The target is the periplasmic mercury ion-binding protein: MSHEKTVLRWASVLSLLTAPTWASIQTVMLSVSSMNCPVCPITVKKALNKVPGVSKTNMNFEKRQAIVTFDDAKTSVDALTRATRDAGYPSVLAGSRNE

The starting binder is a nanobody, numbered sequentially along its chain: QVQLVESGGGLVQAGGSLRLSCAASGRTDGILATGWFRQAQGKEREFVATITSYDDKTYYTNSVKGRFTISRDDATNTVYLQMNSLKPEDTAIYYCAALLWWSPSTYREPSRYPYWGQGTQVTVSS

Structure prediction before any mutation:
Amino acid sequence: MSHEKTVLRWASVLSLLTAPTWASIQTVMLSVSSMNCPVCPITVKKALNKVPGVSKTNMNFEKRQAIVTFDDAKTSVDALTRATRDAGYPSVLAGSRNE
Amino acid sequence: QVQLVESGGGLVQAGGSLRLSCAASGRTDGILATGWFRQAQGKEREFVATITSYDDKTYYTNSVKGRFTISRDDATNTVYLQMNSLKPEDTAIYYCAALLWWSPSTYREPSRYPYWGQGTQVTVSS
Repeated sequence: MSHEKTVLRWASVLSLLTAPTWASIQTVMLSVSSMNCPVCPITVKKALNKVPGVSKTNMNFEKRQAIVTFDDAKTSVDALTRATRDAGYPSVLAGSRNE
Repeated sequence: QVQLVESGGGLVQAGGSLRLSCAASGRTDGILATGWFRQAQGKEREFVATITSYDDKTYYTNSVKGRFTISRDDATNTVYLQMNSLKPEDTAIYYCAALLWWSPSTYREPSRYPYWGQGTQVTVSS
């Protein structure tokens, strides 16, 4: 019964490759409230820039925000927030919660 | 959640000027761009101009370039559309709209904007 698992793994890879690339560049704002030091944005920016598909990261320390431009065929907001969390700076997509 | 209120519409003679205002209130912290669409009688809503909140970069439809200027005031959460050299074909209901996700390929599409104002009428007499 292992063939079904193999097919599912291949299908998952193919689904990523079939995402529409022509409408795939997005910019979102992440709220990173845990940035409480002047050098914190450097760590957050490095973490976001390592995510495959991220092309631009702008930090605003005063507003505790990261503005991230990325290819949504290669990555996702979940991958962005995971990257900042793994770097020690949990974040959320601004405006997507009942804020 | 986000409320947008337009003001500044009215009747003006061709060649005149108007300034539209769009005040945003509520949970405005996630807005990446605020802009203007217009809808003339019997036509579909069309893109006019937008400004991105994080870098103040401006975008215009070709028919208004050089005549319309979009700007924003972060302190008051207000976006302005200065409309100069108005023409009768600029007559429309002007809507303020805000979006949370910026895409350079889709920012002109009304369907990408989750928040809209009520509209303000601009009438340009010949």

Every structure and outcome here comes from prediction, and none has been measured.

What happens when the starting design, our first template, takes R27M and D29F in CDR1 and P104R in CDR3? Predicted affinity falls, and the mutant cannot be placed reliably on the target. Arg27 and Asp29 of the template only graze the target, while Pro104 rests against its Ile25. Any of the three substitutions could be responsible, and none is kept.

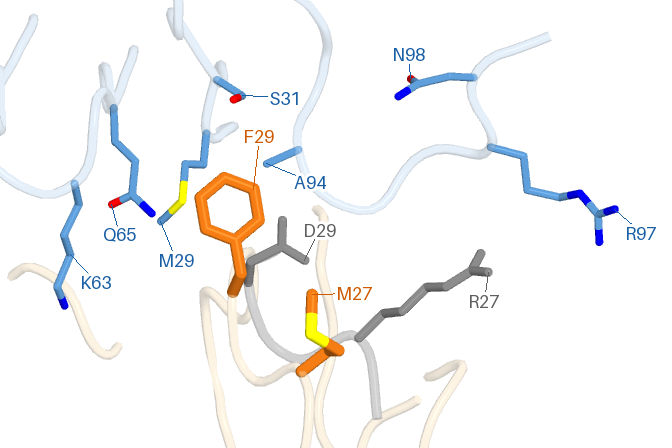
D29F and R27M near target Met29, Gln65 and Asn98, with old side chains gray, new ones orange and target residues blue. In every panel, a dashed line is a polar contact in that particular model; a bond that most other predictions lack is treated as absent in the text.

How does the template respond to I31L in CDR1 with W101A and S103L in CDR3? It is predicted to bind far worse, with no dependable binding mode. Ile31 and Ser103 make only light contact, but Trp101 covers target Gln26, Val28, Val77 and Leu93. Alanine cannot span that largely nonpolar patch, which makes it a plausible but unproven cause.

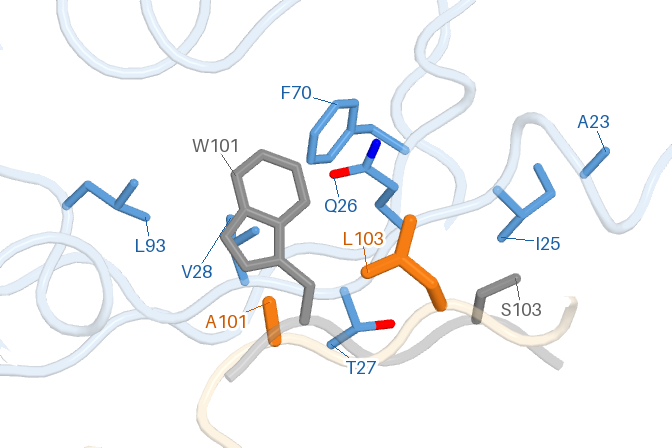
W101A and S103L beside target Ile25, Gln26, Val28 and Leu93.

What about one substitution in each loop, D29S, Y54N and T106S? The combination is predicted to be very harmful, and the model finds no convincing complex. Thr106 has no steady partner and Asp29 is peripheral, whereas Tyr54 in CDR2 lies against target Thr27 and Ile67. Trading its ring for a small polar amide is the likeliest problem.

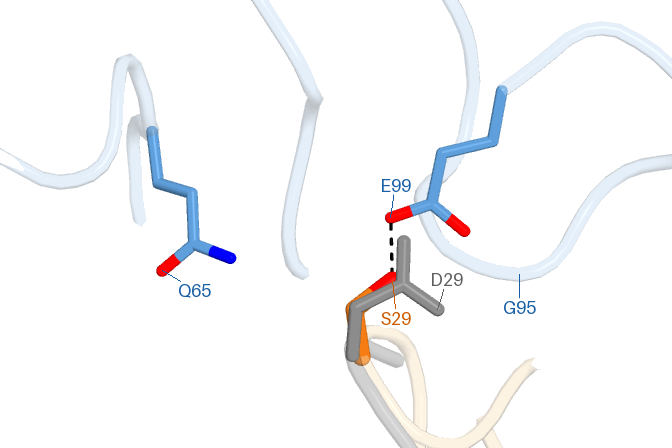
D29S with target Gln65, Gly95 and Glu99.

Suppose Y54G is paired with L100M in CDR3? Predicted affinity drops steeply, the placement is again uncertain, and the template stands. Leu100 merely brushes target Gly95, but glycine at 54 leaves no side chain to meet target Thr27 and Ile67. Suspicion of position 54 grows, although it has not changed alone.

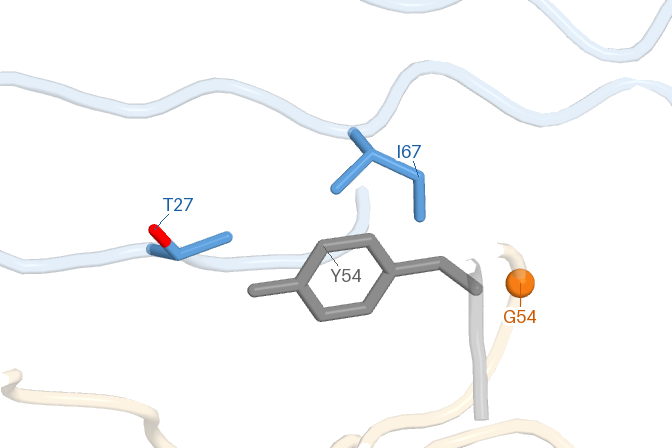
Y54G, laid onto the template's pose, beside target Thr27 and Ile67.

What does W101R do on its own? It is predicted to be helpful, and this mutant becomes the template. Of the patch that tryptophan covered, Arg101 keeps close contact only with target Val28, which the nonpolar stem of an arginine can suit. Binder Arg27 also comes near target Arg97, a pairing of like charges. These contacts do not explain the gain, but a large ring at 101 is evidently dispensable.

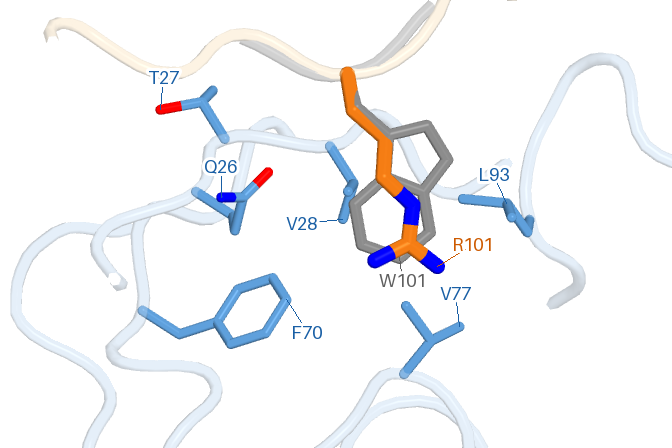
W101R among target Gln26, Val28, Val77 and Leu93.

What follows from L32W in CDR1 together with R101V and S105V in CDR3? Predicted affinity is far lower, and no trustworthy arrangement emerges. Leu32 of the template nestles against the target strand at Thr27, Val28 and Met29, where tryptophan may be too bulky. The shorter side chain at 101 could also contribute, as could the change to Ser105, which skims target Ala23.

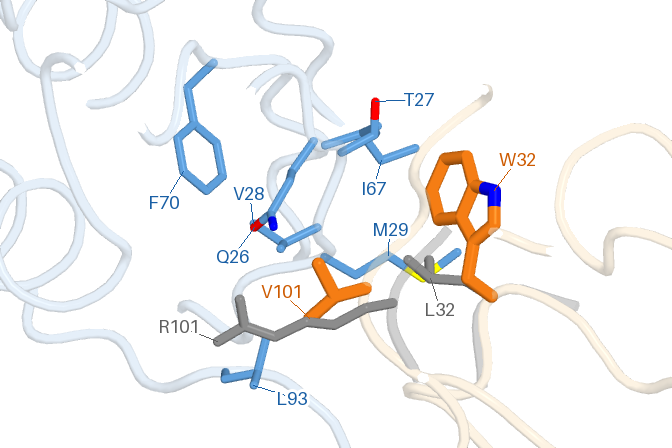
R101V and L32W along target Thr27, Val28 and Met29.

And if L32W and R101V come with S105F instead? This mutant too is predicted to bind much worse, without a settled position on the target. Two quite different side chains at 105 give the same result, which points toward the shared substitutions without separating them. Neither mutant is carried forward.

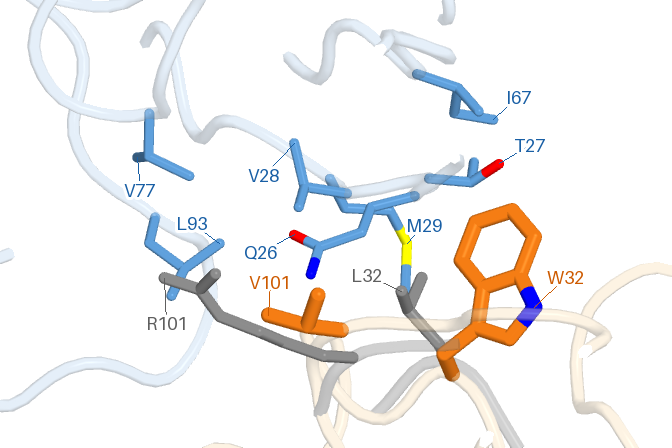
L32W and R101V with target Thr27, Val28, Met29 and Ile67.

How do D29G and L32F fare together in CDR1? They are predicted to be harmful, so the template stays. Phe32 still meets target Thr27 and Met29 but loses Val28, and binder Tyr54 loses its hold on target Thr27. A backbone hydrogen bond from Gly29 to target Gln65 does not compensate, nor does binder Arg27 leaving target Arg97 for Gly95. A flat ring may fit this spot less well than branched leucine.

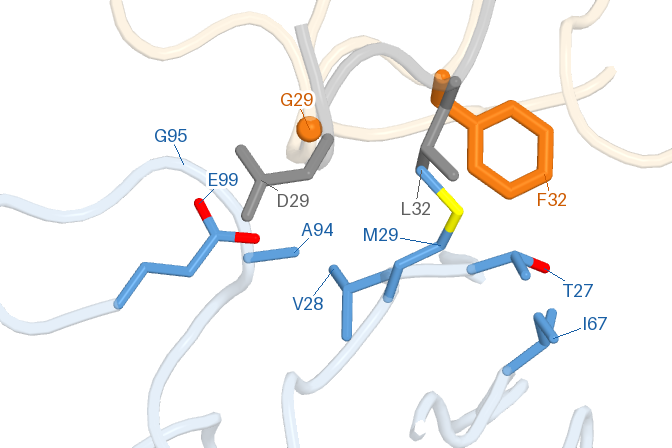
L32F and D29G near target Thr27, Val28, Met29 and Gly95.

What is the effect of L100N alone? It is predicted to be harmless, with no gain to justify keeping it. Leu100 only brushes target Thr27 and Gly95, and asparagine still brushes Gly95, so this position seems not to need a hydrophobic side chain. Binder Arg27 is no longer close to target Arg97, to no visible benefit.

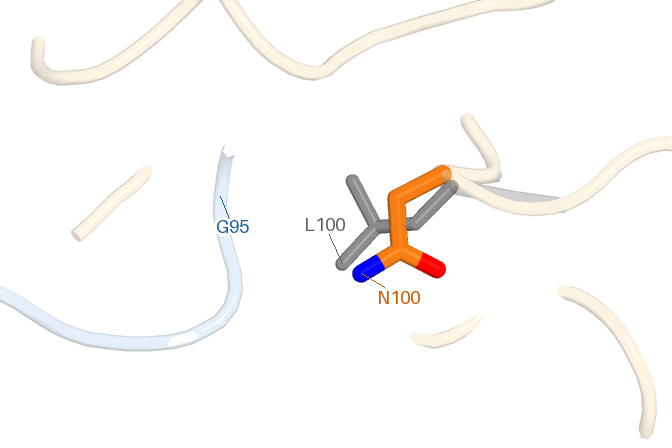
L100N beside target Gly95.

What about S103A, further along CDR3? Predicted affinity is essentially unchanged, and the template is retained. Ser103 lightly touches target Ala23, Ile25 and Gln26, and alanine keeps only the touch on Ile25. The hydroxyl appears to contribute little here, and the two arginines again separate without an advantage.

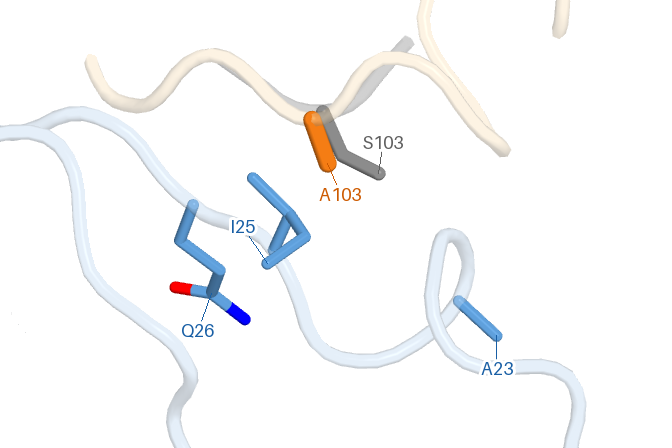
S103A with target Ala23, Ile25 and Gln26.

Where do G30I, L100G and R101L take us? The mutant is predicted to bind about as well as the template and does not replace it. Ile30 settles against target Ala94 and Gly95, Gly100 has no steady contact, and Leu101 meets target Val28 as arginine did. Binder Asp29 gains a backbone hydrogen bond to target Gln65, and binder Leu32 reaches target Ile67. Gains and losses may cancel, but a positive charge at 101 does not look essential.

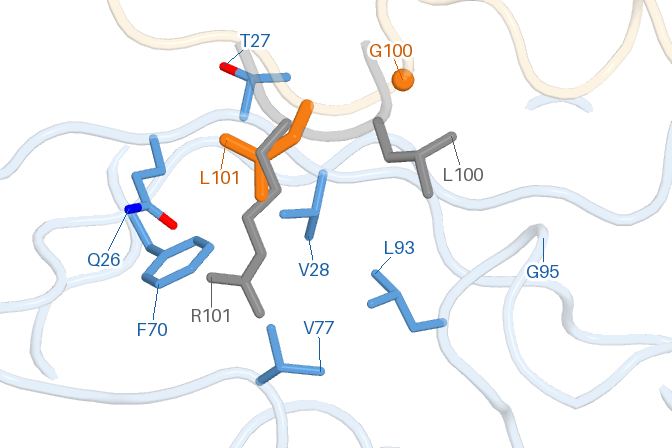
R101L and L100G near target Val28, Leu93 and Gly95.

What comes of D56G in CDR2 with R101A and W102V in CDR3? Predicted affinity falls sharply, and the substitutions are dropped. Position 56 has no steady contact either way. Ala101 hardly reaches target Val28, and Val102 keeps the backbone hydrogen bond to target Thr27 but loses the tryptophan's snug fit against it. Although binder Ser103 now leans on target Gln26, shrinking two neighboring side chains probably strips too much contact from this strand.

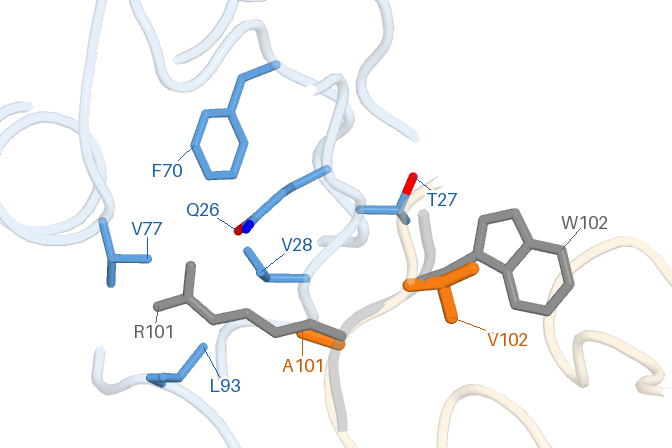
R101A and W102V against target Gln26, Thr27 and Val28.

How does the template take L32Q and Y54L? The pair is predicted to be very harmful, leaving the complex unresolved. Both original residues bear on target Thr27, with Leu32 also on Val28 and Met29 and Tyr54 on Ile67. Glutamine brings a polar amide into mostly nonpolar surroundings and leucine lacks tyrosine's broad face, so either could be the cause.

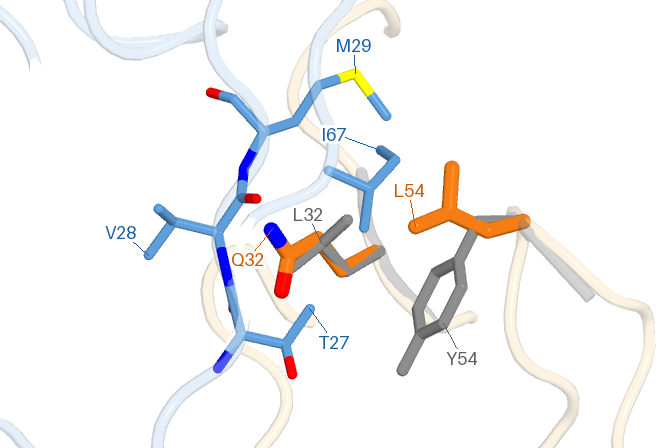
Y54L and L32Q, laid onto the template's pose, with target Thr27, Val28, Met29 and Ile67.

What if R27N, Y54M and W102H are made together? This mutant is predicted to bind far worse and has no credible docking. Asparagine removes the positive charge near target Arg97, but the other substitutions take away both large rings that lie against target Thr27. Flexible methionine and the smaller, more polar histidine may be poor stand-ins. The W101R design remains the template.

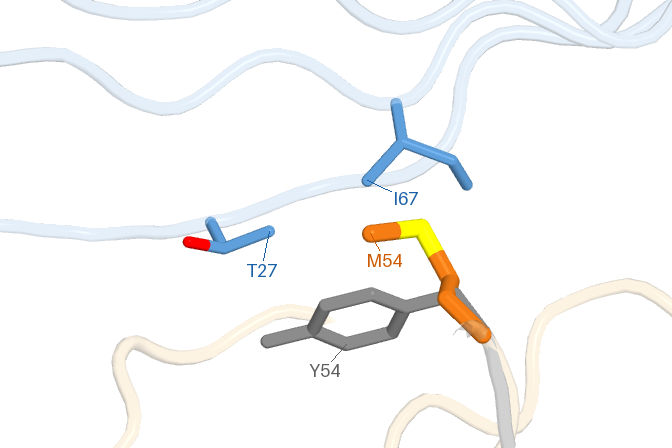
Y54M, laid onto the template's pose, next to target Thr27 and Ile67.

What do D29V and Y54W do? Predicted affinity rises, and both pass into the template. Trp54 meets target Thr27 and Ile67 just as tyrosine did, perhaps with more surface. Val29 remains peripheral, skimming target Met29, Gln65, Ala94 and Gly95 but no longer Arg97. The credit cannot be divided, though the result fits a preference for an aromatic ring at 54.

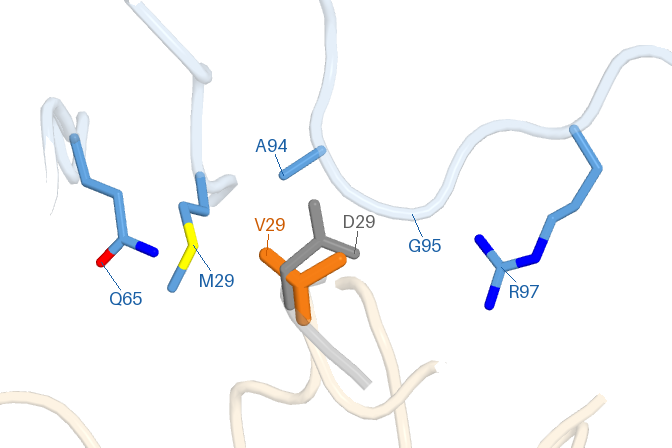
D29V near target Met29, Gln65, Ala94, Gly95 and Arg97.

What happens with V29D, which restores the original aspartate, plus G30L and P104R? Predicted affinity is higher, and this mutant becomes the template. Asp29 now lies against target Lys63 and hydrogen bonds to Gln65, while Leu30 gives target Ala94 a nonpolar partner. Arg104 rests on target Trp22 and Ile25 and forms a backbone hydrogen bond with Ile25, plausibly using the amide hydrogen that proline lacks.

The surroundings shift as well. Binder Leu32 reaches target Ile67, and binder Ser103 trades a hydrogen bond to the backbone of target Ile25 for one to Gln26. Binder Arg101 loses close contact with that glutamine, and framework Asp74 loses its salt bridge to target Lys63. No single substitution can claim the gain, and P104R also appeared in the first mutant, so its company seems to matter.

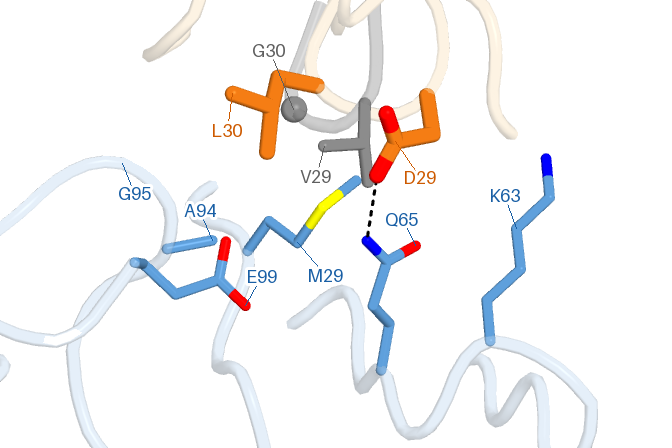
V29D and G30L, with the old binder laid onto the new pose, near target Lys63, Gln65 and Ala94.

What does L32A do by itself? Predicted affinity plunges, no reliable complex remains, and leucine stays. Leu32 sits among target Thr27, Val28, Met29 and Ile67, and a methyl group presumably leaves that space unfilled. Since nothing else changes, this is the clearest evidence that position 32 anchors the modelled interface.

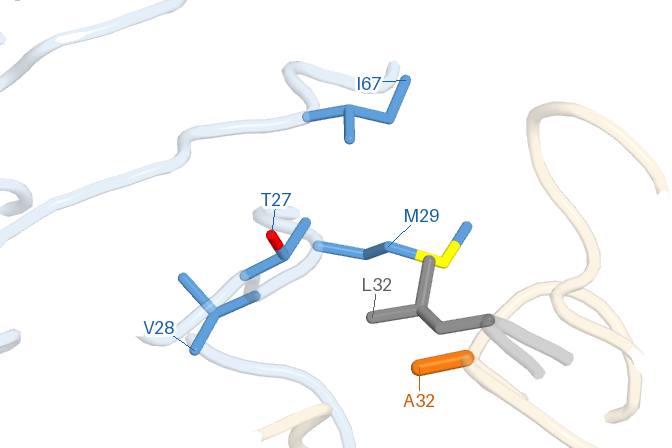
L32A among target Thr27, Val28, Met29 and Ile67.

How about L30Y with S103L? The mutant is predicted to bind worse and is set aside. Tyr30 extends from target Ala94 to Gly95 and Glu99, hydrogen bonding to the glutamate. Leu103 replaces serine's hydrogen bond to target Gln26 with nonpolar contact, and binder Arg101 forms its own bond to that glutamine. The contacts look richer, so they do not account for the decline.

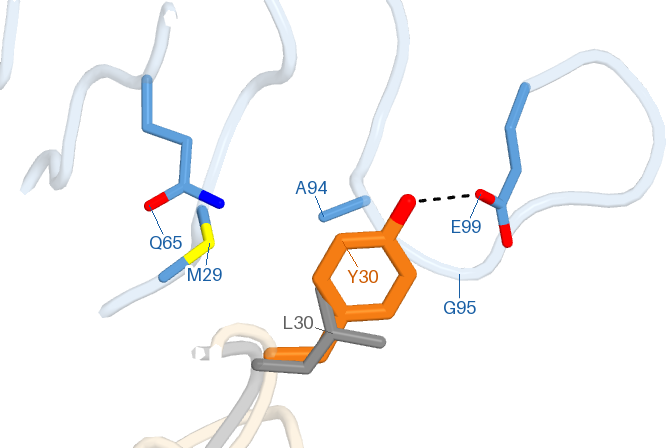
L30Y beside target Ala94, Gly95 and Glu99.

What does S103G change? It is predicted to be harmless, and the template keeps its serine. Glycine gives up the hydrogen bond to target Gln26 and only grazes Ile25 and Gln26. That bond therefore seems worth little, perhaps because water can serve the glutamine about as well.

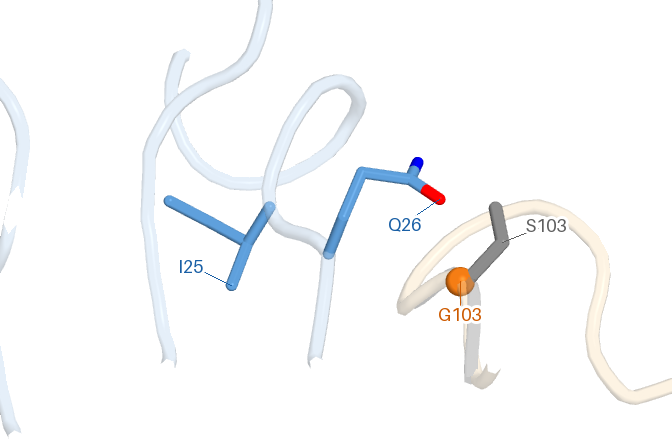
S103G with target Ile25 and Gln26.

The best design overall is this template, which carries G30L, Y54W, W101R and P104R and is predicted to bind far better than the start, with a confidently modelled interface: QVQLVESGGGLVQAGGSLRLSCAASGRTDLILATGWFRQAQGKEREFVATITSWDDKTYYTNSVKGRFTISRDDATNTVYLQMNSLKPEDTAIYYCAALLRWSRSTYREPSRYPYWGQGTQVTVSS

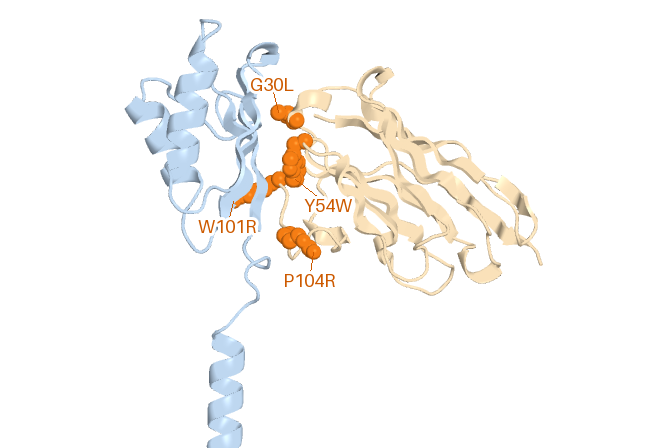
The whole final complex, with the target pale blue, the binder pale orange and side chains that differ from the start as orange spheres.

What, then, does this target want from a binder? The predictions favor close, largely nonpolar contact with its strand surface at Thr27, Val28, Met29 and Ile67. Leucine at binder position 32 is the best-supported anchor: alanine alone is very harmful in the models, and aromatic or polar replacements appear only in mutants with lower predicted affinity. Position 54 favors tyrosine or tryptophan, and position 102 a tryptophan whose backbone bonds to target Thr27, though the evidence for both comes from combined substitutions. Position 101 favors a side chain that reaches target Val28, with arginine preferred to tryptophan and leucine apparently tolerated.

Around this core, the favored design sets Arg104 against target Trp22 and Ile25, Ser105 against Ala23 and Leu30 against Ala94. Its Asp29 hydrogen bonds to target Gln65, and its Arg27 forms a salt bridge with target Glu99, but none of these residues is tested alone. Position 100 accepts asparagine, and 103 accepts alanine or glycine. The predictions argue against resizing Leu32, removing the rings at 54 and 102, cutting 101 down to a short side chain, or assuming that extra contacts must mean a better design.